Designing a minibinder against a Marinobacter DUF6482 family protein

The starting design was a helical minibinder of 86 residues with no reliably predicted position on its target, a DUF6482 family protein from Marinobacter. All structures and outcomes here came from computer prediction rather than measurement, and real binding may differ.

Target: MRITLEELRQAANVTIERVDILSLEGQRYMATLYMGGRGQVLSDDHGQTLLFRSSWEIKDTLAVFEPQRLVIIHPSAYNEMIGMDPAPVPPLSIDLQRRKS

Starting design: SLEEIVKYYEKRFRKEAKKFVKEFKEEMGGKLDEQDLEIIQKLVDYYLKTFKAALKNHPNLSEKEREEIFKKAVRIMKNAVRGEFQ

A model of the two together, with the target as the first chain:
Amino acid sequence: MRITLEELRQAANVTIERVDILSLEGQRYMATLYMGGRGQVLSDDHGQTLLFRSSWEIKDTLAVFEPQRLVIIHPSAYNEMIGMDPAPVPPLSIDLQRRKS
Amino acid sequence: SLEEIVKYYEKRFRKEAKKFVKEFKEEMGGKLDEQDLEIIQKLVDYYLKTFKAALKNHPNLSEKEREEIFKKAVRIMKNAVRGEFQ
């Protein structure tokens, strides 16, 4: 399932329950939006995954839609460090909590 | 021993991370709140853990090879932090 920014802008009363921001190799980031329990990959008008240069850019782009929860996912960079065998180091998931005042 | 090598590189990694975090906090001009600093520390710890695993799983690397992996690990950690906040 895929969704574009234009489709998000046109949607009425949509609630983004969670955004998963996945850090990819090469300083690229992608977003998956969960609405009604269904994950939709944020994509361009050609059906390609929309790639961002930082997770901050994703947060900034999606701020207007007021997502309820953001989760930042960092896979292990083990293969980038070693260049060979994958290590059994699981991805890091960071849940962004509501700010206290 | 491998244990001593890992401890040596862990100390160096933490020193580089501390220096970088201090510089990054200044670069951000006080815009990093307590939650942001906690996220940064989680990233630092995670990439250190990954780097230590790489050293432990490859005990026969040369010192030159370990040094190159160390430099990559520090660069990757810095890029991850910058990618979250810039």

Each design was compared with the parent, the best design up to that point. Mutations always refer to the binder.

1. A54L/N57G enlarged one side chain in helix 2 and removed another, neither with known contacts. The design ranked lower and found no settled position. Glycine tends to destabilize helices, which may have contributed.

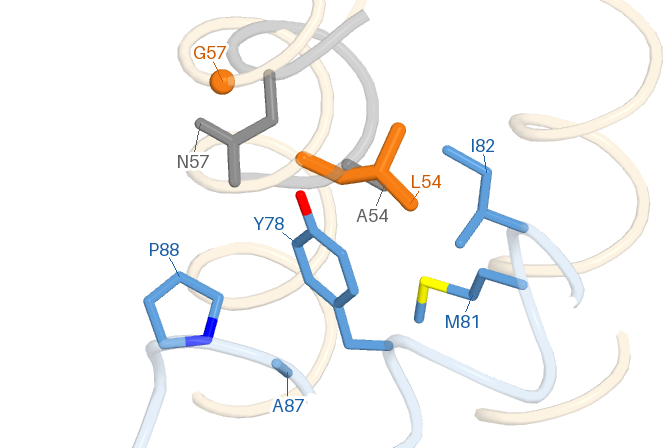
A54L/N57G near target Y78, M81 and I82, with old side chains gray, new ones orange and target residues blue. Only one of the repeated predictions is pictured each time, with dashes for its possible hydrogen bonds; the text counts only contacts that most of the models share.

2. I69F/F85W put larger aromatics at two helix 3 positions with no established partners. Predicted binding was reduced. The placement stayed uncertain, so contacts offered no explanation.

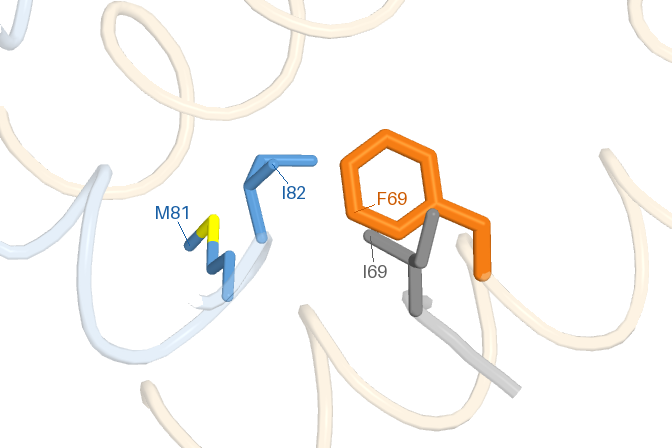
I69F with target M81 and I82.

3. D36N exchanged a helix 2 carboxylate, whose contacts were unknown, for a neutral amide of similar shape. Predicted binding was essentially unchanged, and the parent was kept. Removing this charge did not settle the binder.

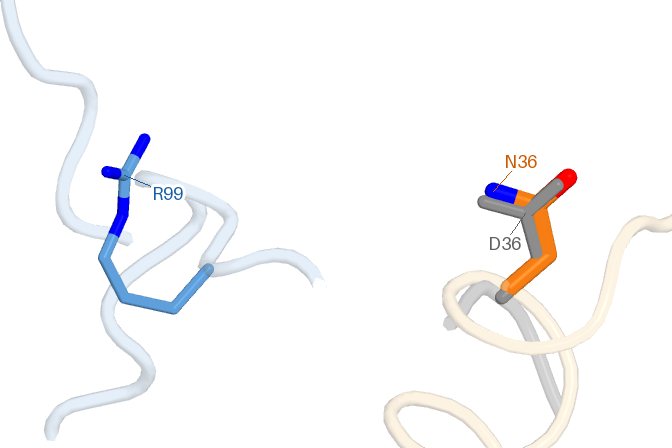
D36N with target R99.

4. L43R/Y46H/A53E made helix 2 more polar at three positions with no assignable contacts. Predicted affinity was lower, again without a reliable pose. Giving up nonpolar surface may have left less to bury against the target.

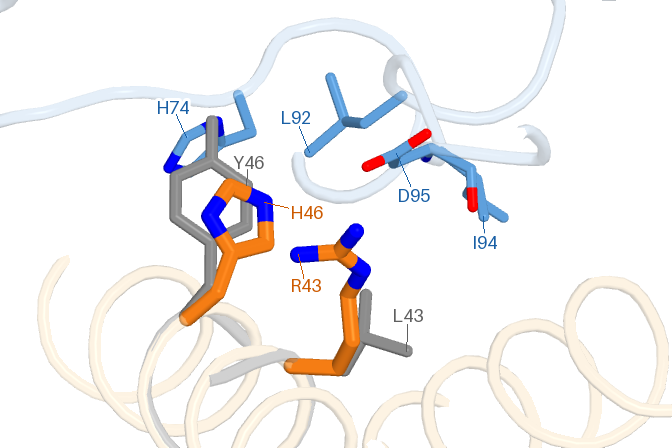
Y46H/L43R with target H74, L92 and I94, the old binder laid onto the new pose.

5. Q35Y/H58L replaced polar residues in helix 2 and the following loop, neither with a defined partner. The result was a predicted loss. The more hydrophobic side chains produced no clear interface.

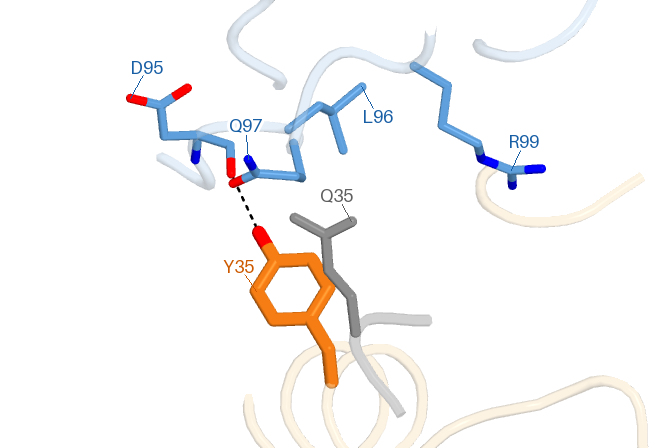
Q35Y with target D95, L96, Q97 and R99.

6. K42Y/Y46V/H58W moved an aromatic ring along helix 2 and enlarged the loop residue; the old contacts were undetermined. This design ranked lower and remained unplaced, leaving the cause open.

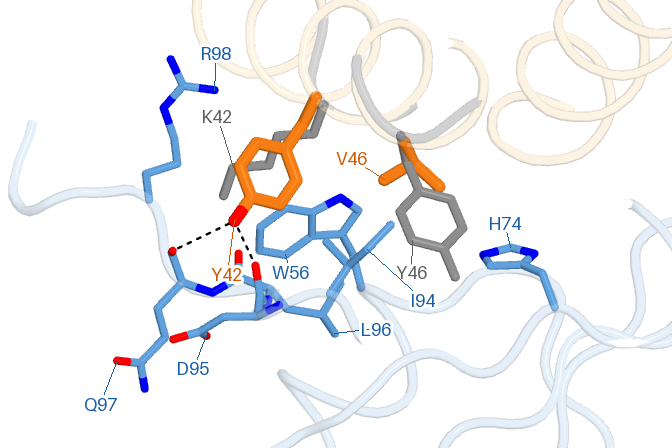
Y46V/K42Y with target W56, H74 and I94, the old binder laid onto the new pose.

7. D33E/E84L lengthened an acidic loop residue and made an acidic helix 3 position hydrophobic, both without known partners. The design ranked about level with the parent, which stayed. Its position was still uncertain.

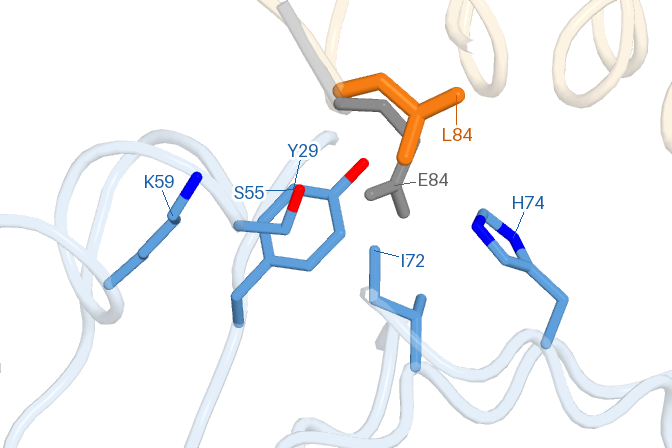
E84L with target Y29, S55, I72 and H74.

8. L43D/Y47F/Q86M added a charge and removed a hydroxyl in helix 2, and changed the last residue. None had dependable contacts. The combination was predicted to impair binding, and no pose emerged. Aspartate favors helices less than leucine does, a possible contributor.

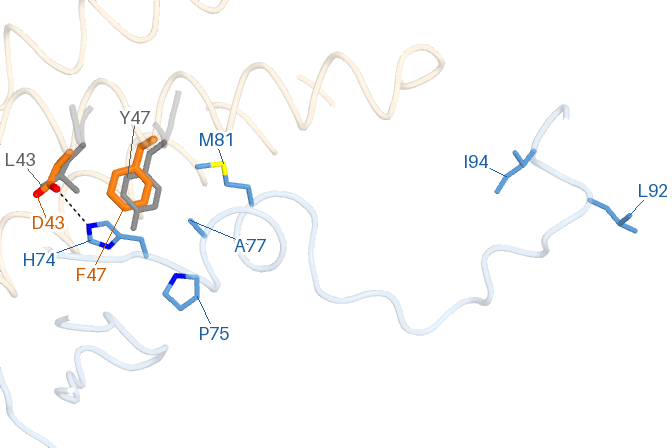
Y47F/L43D with target H74, M81, L92 and I94.

9. T50N/N79T/E84D exchanged polar residues in helices 2 and 3, whose contacts were likewise unresolved. A large predicted gain followed, and this became the parent, now with a well-defined pose. N50 hydrogen-bonded to target S76 and the backbone of A77 and Y78, and packed against M81 and V89. T79 rested on target Q27. D84 hydrogen-bonded to target Y29 and H74 through its side chain, and to Y29 and S55 through its backbone. These short polar residues plausibly anchored both helices, though their separate contributions were unknown.

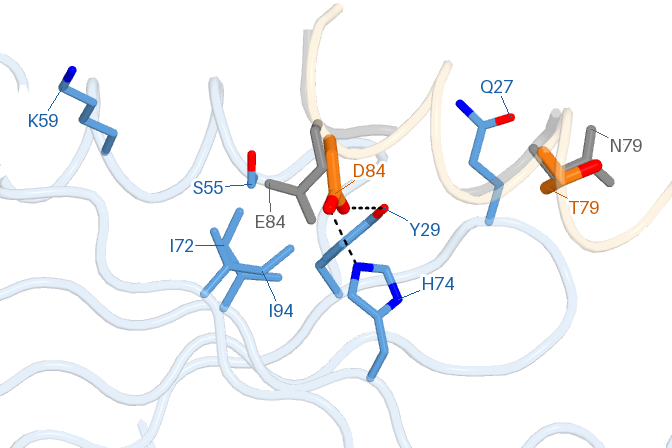
E84D/N79T with target Q27, Y29, S55 and H74.

10. Y46T/A53K/K72E shortened one side chain, added a charge and reversed another. Y46 had lain against target P75, S76 and V89 through L92, hydrogen-bonding to the backbone of H74, S76 and P90. A53 had touched target Y78, while K72 only grazed E80 and M81. Predicted affinity was far lower, and the pose became uncertain. Threonine probably could not fill the tyrosine's place, although the charge changes may also have mattered.

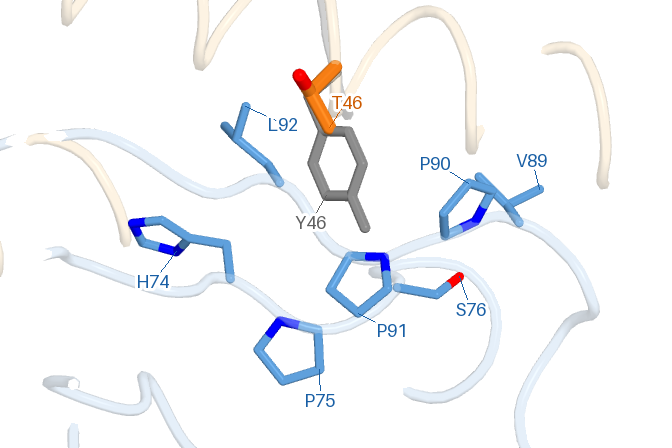
Y46T with target H74, P75, S76 and V89 through L92.

11. Y46H/N50I replaced that tyrosine along with the asparagine bonded to the target's S76–Y78 stretch. Predicted binding was reduced, though the pose held. H46 bonded to the backbone of target H74 and P75, but packed only on P91 and L92. I50 packed against the asparagine's former neighbors without hydrogen bonds. Binder Y47 gained contact with target M81, and A53 lost target Y78. A smaller ring and missing polar bonds likely outweighed the added packing.

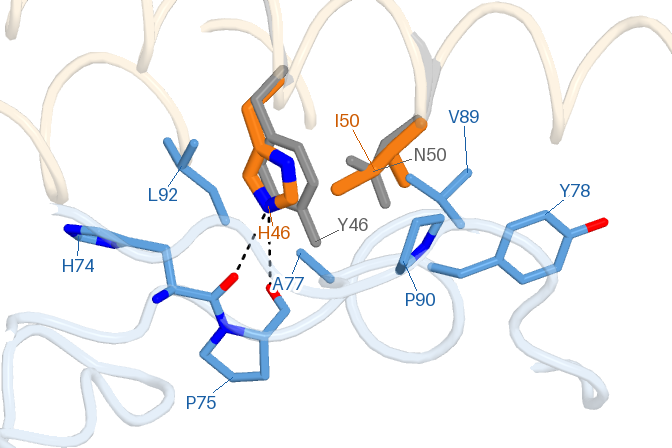
Y46H/N50I with target H74, P75, A77, Y78 and L92.

12. N50T/D84V restored the original threonine and replaced the aspartate, altering residues bonded to target S76–Y78 and to Y29 and H74, respectively. The design ranked far lower and had no reliable placement. Valine has no side-chain hydrogen bonds to offer and threonine has less reach than asparagine, so both anchors may have weakened.

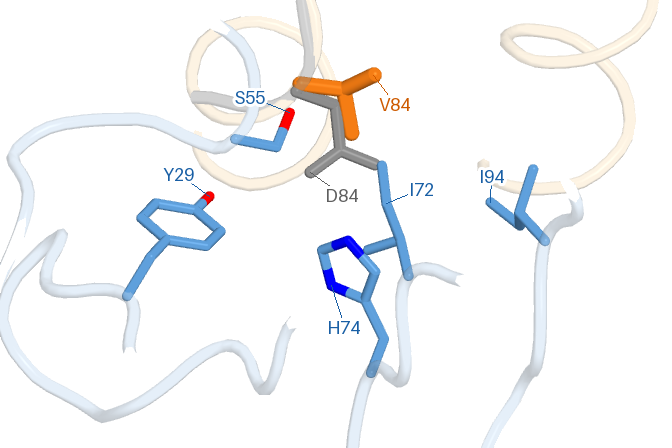
D84V with target Y29, S55, I72 and H74.

13. Y46F/I76F/D84A removed polar groups from Y46, which bonded to target backbone, and D84, which bonded to target Y29 and H74. It also enlarged I76, which lay against target A77, E80 and M81. The predicted loss was large, and the pose was no longer defined. Missing hydrogen bonds or crowding by F76 could each have been responsible.

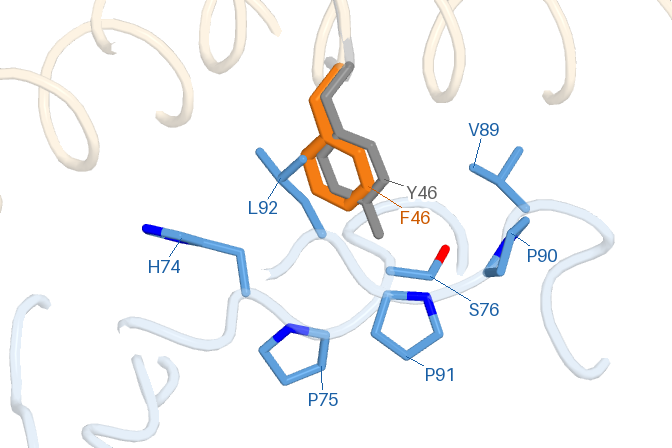
Y46F with target H74, S76, P90 and L92.

14. I39V/F85E trimmed a residue resting on target I94 and put a charge where phenylalanine had brushed target W56. Predicted binding was sharply reduced, with no dependable pose. Thinner packing or a charge near the tryptophan may have hurt, but such modest contacts did not fully explain the drop.

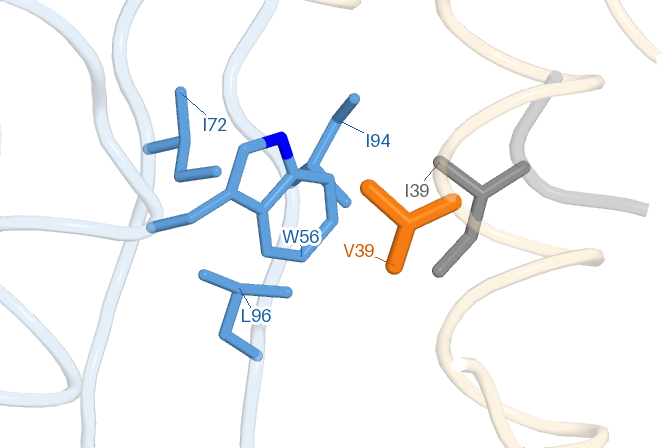
I39V with target W56, I72, I94 and L96.

15. A53V/A54I enlarged two helix 2 alanines. Both had touched target Y78, and A54 also met I82. The pair was predicted to improve binding and was carried forward. V53 additionally reached target V89, and I54 reached M81. Binder Y47 and I69 also picked up target M81, and the backbone of Q86 bonded to target S54, while F51 lost target M81 and I76 lost A77. The branched side chains probably covered this hydrophobic patch more fully.

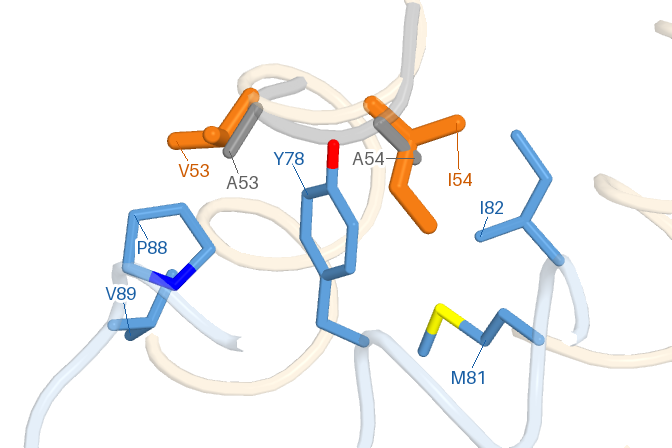
A54I/A53V with target Y78, M81, I82 and V89.

16. Y47F removed the hydroxyl from a tyrosine that hydrogen-bonded to target H74 and packed against A77 and M81. Predicted affinity stayed about the same, so Y47 remained. F47 kept the packing without the bond, suggesting that the hydroxyl added little.

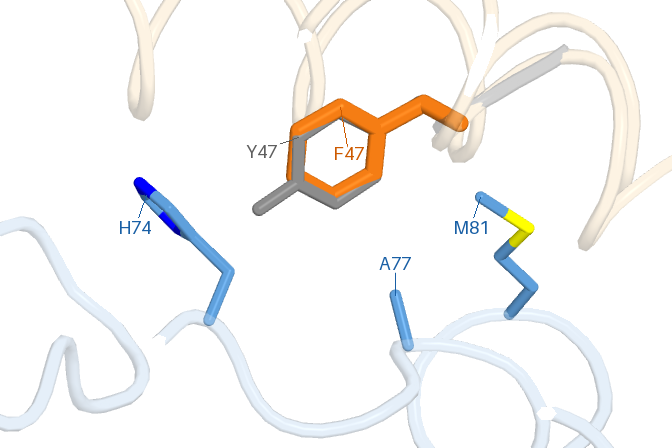
Y47F with target H74, A77 and M81.

17. F85L put a smaller hydrophobic residue at the end of helix 3, where phenylalanine had no consistent target contact in this parent. The design ranked higher and became the parent. L85 only skimmed target W56; elsewhere, V53 gained target P88 and Q86 lost its bond to target S54. The binder may have seated slightly differently, but the contacts gave no clear reason.

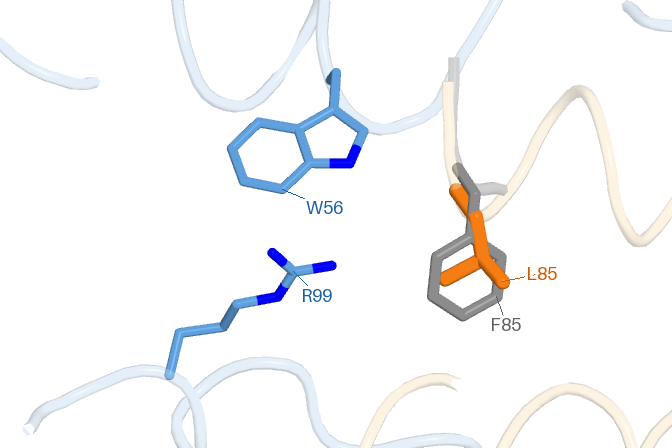
F85L with target W56 and R99.

The best design combined T50N/N79T/E84D, A53V/A54I and F85L. It ranked far above the start and had a well-defined predicted interface.

Final design: SLEEIVKYYEKRFRKEAKKFVKEFKEEMGGKLDEQDLEIIQKLVDYYLKNFKVILKNHPNLSEKEREEIFKKAVRIMKTAVRGDLQ

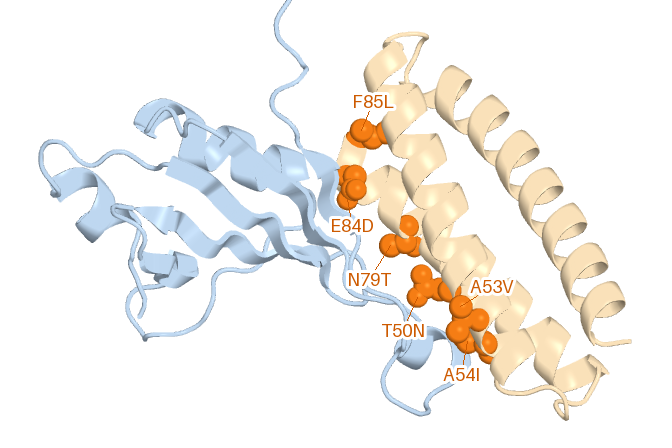
The final complex, with the target pale blue, the binder pale orange and side chains that differ from the start as orange spheres.

The predictions favored polar anchors surrounded by hydrophobic packing along helices 2 and 3. The apparent anchors were tyrosine at binder position 46, against the target's proline-rich loops; asparagine at 50, bonding to target S76–Y78; and aspartate at 84, bonding to target Y29 and H74. Every design that replaced these in the settled interface ranked lower, although none tested one alone.

Around them, the predictions favored branched hydrophobic residues at binder positions 53 and 54, over target Y78, M81, I82 and V89. Position 47 accepted either tyrosine or phenylalanine, and 85 did better with leucine than phenylalanine. Binder I39 and L43 covered target I94, and I69 and I76 lay against target M81. At the edges, binder D36 formed a salt bridge with target R99, N57 and H58 bonded to target Y78, and T79 met target Q27. The changes to avoid, judging from combined mutations, were shrinking Y46 or I39, stripping polar groups from the anchors, and placing charges at 53 or 85.